User: The target is the pentacotripeptide-repeat region of a PRORP domain-containing protein from Phaseolus angularis.

Target sequence: MLRLFQWASTQPNYSAHPSIFHELLGQLGRVGSVDSMLSLLNQMHSSACPVDESTFLIFLETYANFELHAEINIVIHLMEHDFALKPRTRFYNVALNLLVKANKLKLVETLHSKIVTDGVTPDVSTFIILIRALCKAH

Starting minibinder: SSKKLSKAERRAEFKRSLERIADFLEETLKEQGDEYSEEDYDELVEALAWLRAKAAELDDDDDDDDDDDDDDDESFHAFPSLAEKLEAYAA

Predicted structure:
């Protein structure tokens, strides 16, 4: 697995394919190897491989699966400041839903405020998740 | 370490939370409502009406609740029916 990636990265015309990185990130995420995931993300960045919202969704899922819910804010900070990516509606819905399911309702309020401040367009799912969080808090 | 809020404080906090979501939803419908499907738009309008009505109910109960013998279960039971309705939609 890593051997195929190492072989491909040595090719003279190797252009960075996000799908290969995303597959490796997913496999590292299933075992909770967050330090290796961050190293691979930095390798994507230094190789001029496009990094997009789908890349960071893999980190969200990993952090939630390993109960690293407060660290989701670190992911958003990394997206915005190191990769110049503004999270959109789908990203926020995934993050909100993970936090509501884990009963992390104070973190939901933080993301709700950020959605409003950033001017992100909510959809029906966004409002359903926020109302569910409110009902769980009260 | 948990801070206990009075019944009146909890009611006021819940009312503010309902209104915050309602305000956000209403603004969204005003600025981007025509980007939703008709079905989604109608459901958001229904949710907005529910949020506003629920917040108004909290105003109605602010004075005569000294010792009615309710054992304070009544107002909290309304929340599960909304959650069931909205969960059915999300499924």

Reply: All structures and outcomes here come from computation rather than measurement.

User: Can I order the binder with R20Q, F79Y and E87K without worrying about losing binding?

Reply: No, predicted binding drops sharply. Binder R20 forms a salt bridge with target E109 and rests against H112, while F79 and E87 make no steady contact. Losing that charge pair may matter, but the mutant has no reliable pose to show it.

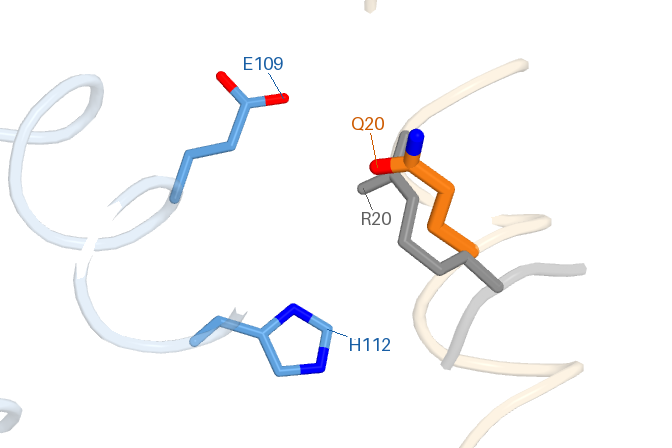
R20Q near target E109 and H112, with the old side chain gray, the new one orange and target residues blue. Only one of the repeated predictions is pictured each time, with dashes for its possible hydrogen bonds; the discussion ignores those that don't recur across predictions.

User: Do F14S, L86A and E87A weaken the interaction with the target?

Reply: Yes, the modelled interaction weakens greatly. Binder F14 lies against target L134 and H138, and binder L86 against target I131. Serine and alanine probably leave these surfaces poorly covered, though their placement is uncertain.

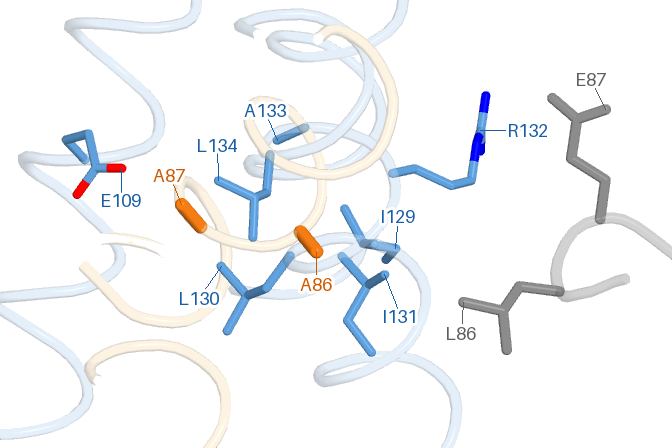
L86A and E87A laid onto the earlier pose, with target I131, R132 and L134.

User: If Y36E and D40G were made, would binding suffer?

Reply: Yes, it is expected to suffer badly, with no dependable pose. Binder loop residue Y36 hydrogen-bonds to the backbone of target P122, and binder D40 touches target V124. Glutamate removes the ring, while glycine may loosen helix 2.

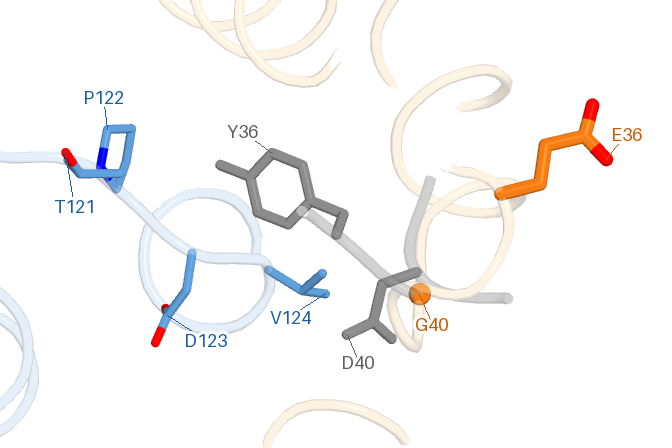
Y36E and D40G laid onto the earlier pose, near target P122 and V124.

User: Can I order F24E, L51M and L86K without losing binding?

Reply: No, predicted binding drops. Binder F24 nestles among target H112, I115, V116, P122 and F127; glutamate keeps only F127 and a hydrogen bond to H112. Binder M51 still meets target I131, but K86 leaves it for target I128 and a hydrogen bond to S125. The pose shifts, separating binder I21 from target L130 and binder T28 from target P122. Charges probably suit this largely nonpolar surface poorly.

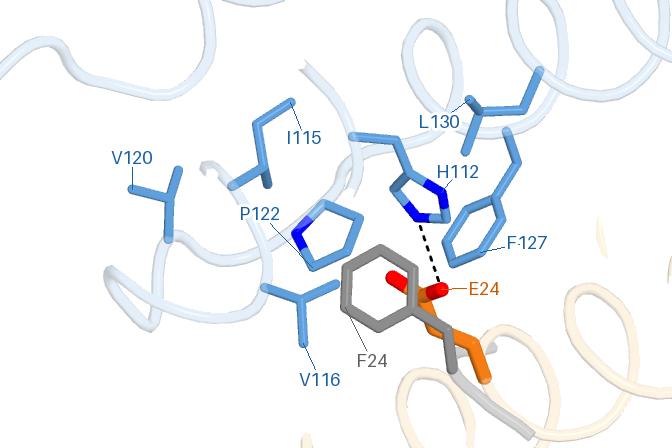
F24E among target H112, V116, P122 and F127.

User: Do Y36L and F79V weaken the interaction?

Reply: Yes, the computed interaction weakens, and the pose becomes uncertain. Leucine cannot reproduce tyrosine's ring or its hydrogen bond to target P122. Binder F79 has no steady contact, making the loop edit the likelier cause.

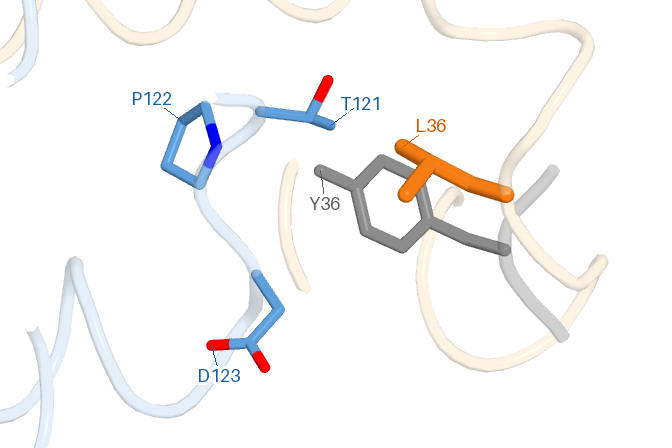
Y36L beside target T121, P122 and D123.

User: If S17N, R20Y and Y36N were made, would binding suffer?

Reply: Yes, predicted binding suffers heavily. These binder positions originally touch target L134, E109 and P122, respectively. With three contacts altered and no trustworthy pose, blame cannot be divided.

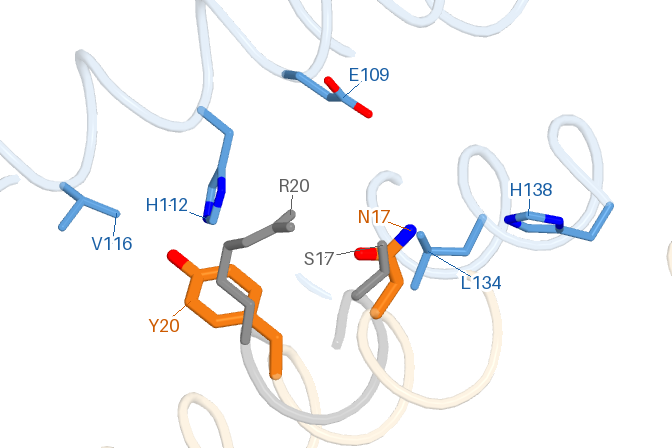
S17N and R20Y with target E109, H112 and L134.

User: Can I safely order R20Y with E87Q?

Reply: No, binding is expected to fall steeply, and no clear pose emerges. Tyrosine cannot form arginine's salt bridge to target E109, a plausible cause, although binder E87 could matter indirectly.

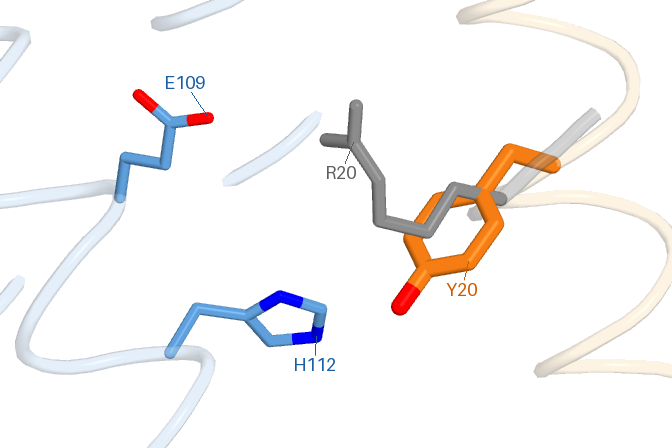
R20Y near target E109 and H112.

User: Do D40H and L51F weaken the interaction?

Reply: Yes, the modelled interaction is far weaker. On binder helix 2, D40 meets target V124 and L51 meets target I131. Bulkier rings may crowd these sites, but the new pose is too uncertain to tell.

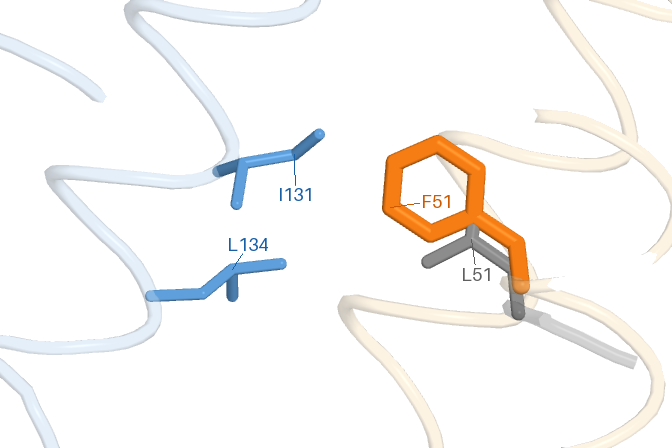
L51F beside target I131 and L134.

User: With F24V, L51V and E87Y, would binding suffer?

Reply: Yes, severely, according to the prediction, which finds no convincing pose. Short, branched valines favor helices less and probably cannot match the reach of binder F24 toward target F127, or binder L51 toward target I131.

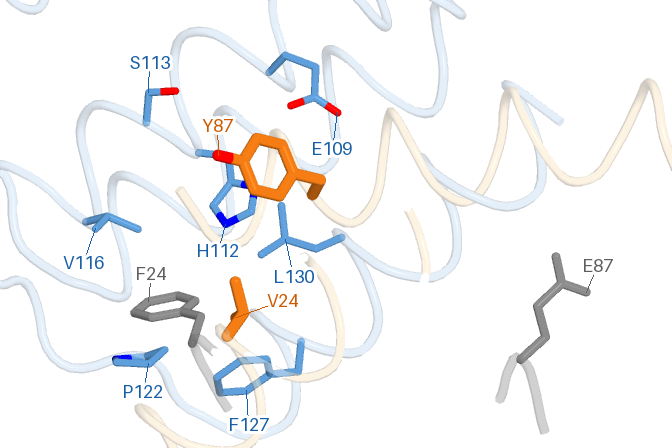
F24V and E87Y laid onto the earlier pose, with target H112, V116 and F127.

User: Can I order F14M and L25V without worrying about binding?

Reply: No, predicted binding plunges, leaving the pose unresolved. Binder F14 covers target L134 and H138, and binder L25 touches target F127. Both replacements are nonpolar, suggesting that shape matters as well as hydrophobicity.

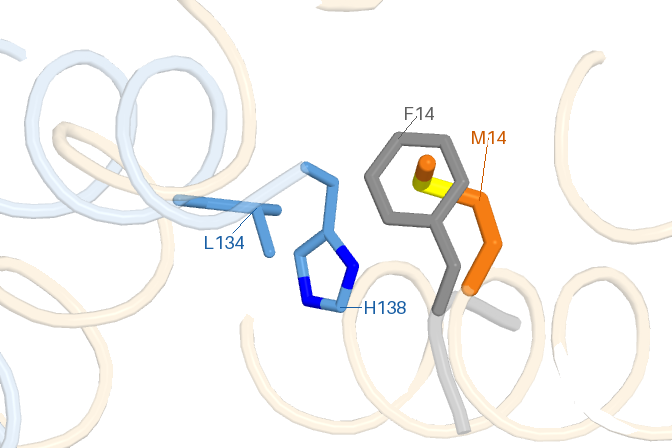
F14M laid onto the earlier pose, near target L134 and H138.

User: Do R20K and Y36V weaken the interaction?

Reply: Yes, the computed interaction weakens greatly, without a reliable pose. Lysine keeps the charge but may reach target E109 less well, while valine gives up both the ring and the hydrogen bond beside target P122.

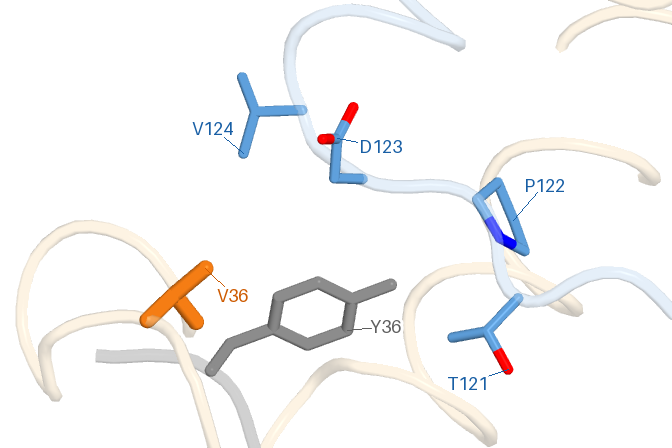
Y36V laid onto the earlier pose, near target P122 and D123.

User: If L25Q and L86V were made, would binding suffer?

Reply: Yes, a large loss is predicted, so the starting design remains the running best. These binder leucines contact target F127 and I131, respectively. Polar glutamine and shorter valine may erode that packing, though their contacts cannot be established.

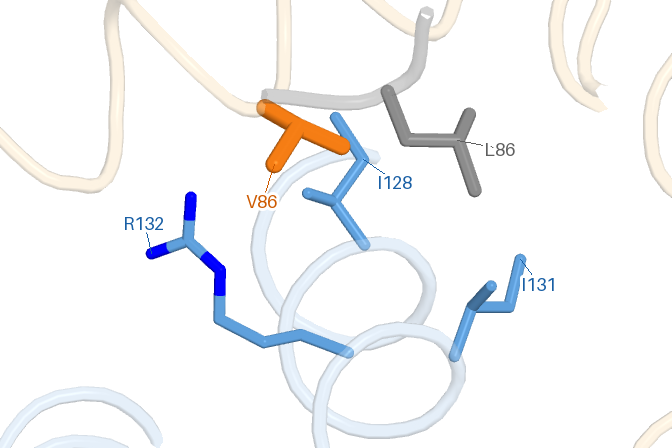
L86V near target I128, I131 and R132.

User: Can I order Y36F and F79M without losing binding?

Reply: Yes, binding is predicted to improve, and this mutant becomes the running best. Binder F36 loses the hydrogen bond and only grazes target P122 and D123, while binder position 79 still has no steady contact. These contacts do not explain the gain, and neither edit is isolated. Still, the earlier losses involving position 36 may reflect the missing ring more than the missing hydroxyl.

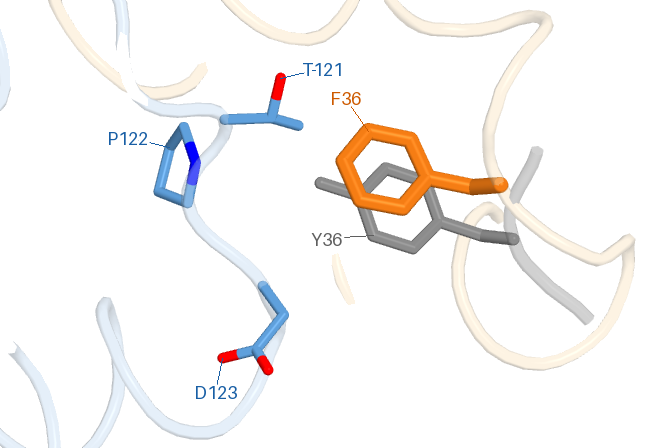
Y36F beside target T121, P122 and D123.

User: Does adding F24L, F36A and L82R weaken the interaction?

Reply: Yes, the modelled interaction is far weaker, with no settled pose. In the running best, binder F24 fits among target H112, V116, P122, F127 and L130, and binder L82 touches target I128. Removing two rings and bringing a charge toward I128 could each contribute.

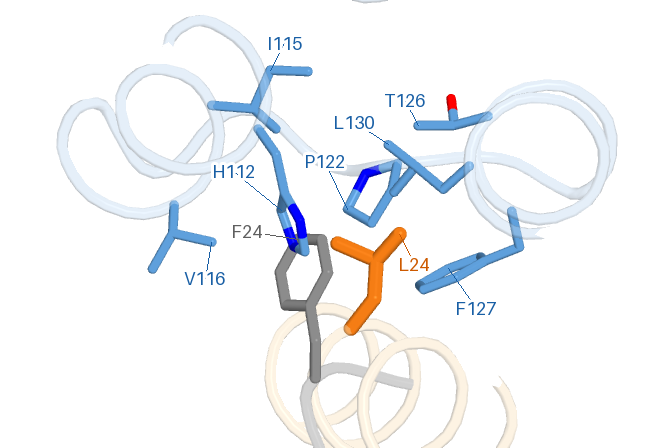
F24L laid onto the earlier pose, among target H112, V116, P122 and F127.

User: If K7P, I21L and F76K were made, would binding suffer?

Reply: No, predicted binding actually improves, and all three edits join the running best. Binder I21 contacts target L130, I131 and L134; leucine keeps these and adds F127. Binder positions 7 and 76 make no steady contact before or after. Leucine's different branching may fill the patch better, although its effect is not isolated.

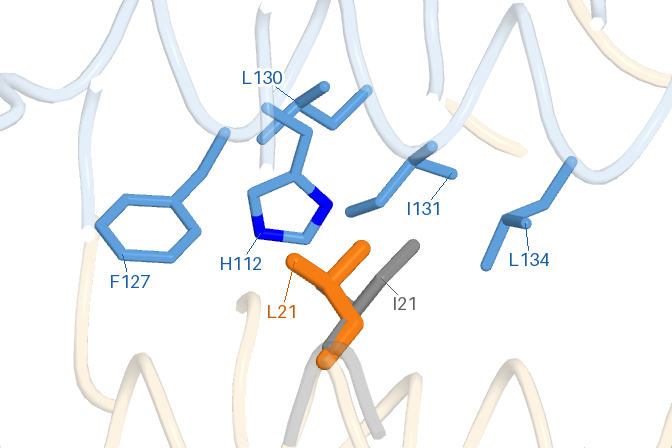
I21L among target F127, L130, I131 and L134.

User: Can I order R10W, L25F and F36Y on top without losing binding?

Reply: No, expected binding drops sharply, so the running best stands. Binder R10 brushes target H138, binder L25 meets target F127, and binder F36 now rests on target D123. Larger side chains may crowd the interface, but no dependable pose confirms this.

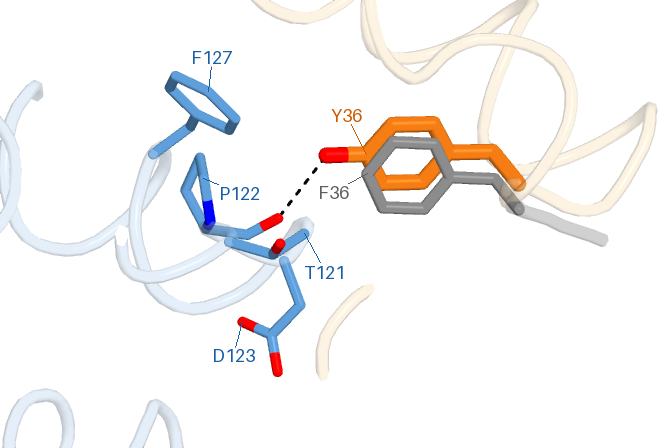
F36Y near target P122, D123 and F127.

User: Which design is best overall, and what does this target want?

Reply: The best carries K7P, I21L, Y36F, F76K and F79M. Its predicted binding is far better than the starting design's, with a confidently modelled interface.

Final sequence: SSKKLSPAERRAEFKRSLERLADFLEETLKEQGDEFSEEDYDELVEALAWLRAKAAELDDDDDDDDDDDDDDDESKHAMPSLAEKLEAYAA

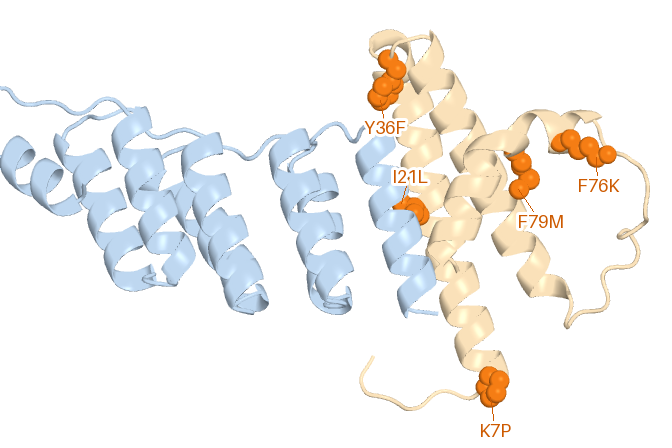
The final complex, with the target pale blue, the binder pale orange and side chains that differ from the start as orange spheres.

The predictions favor closely fitted nonpolar side chains over target F127, I128, L130, I131 and L134. On binder helix 1, that means phenylalanine at 14 and 24 and leucine at 21 and 25. Helix 2 supplies L44, W50 and L51, and helix 3 supplies L82, L86 and Y89.

At the edge, they favor phenylalanine at binder position 36, a hydrogen bond from binder Q32 to target T121, and binder D40 beside target V124. Keeping binder R20 looks prudent because every mutant replacing it fares far worse, although its salt bridge is absent from the final interface.

They disfavor shrinking the core side chains, making them polar or charged, or putting rings at binder positions 25 and 51. Every mutant combines edits, so these preferences for individual positions remain inferences.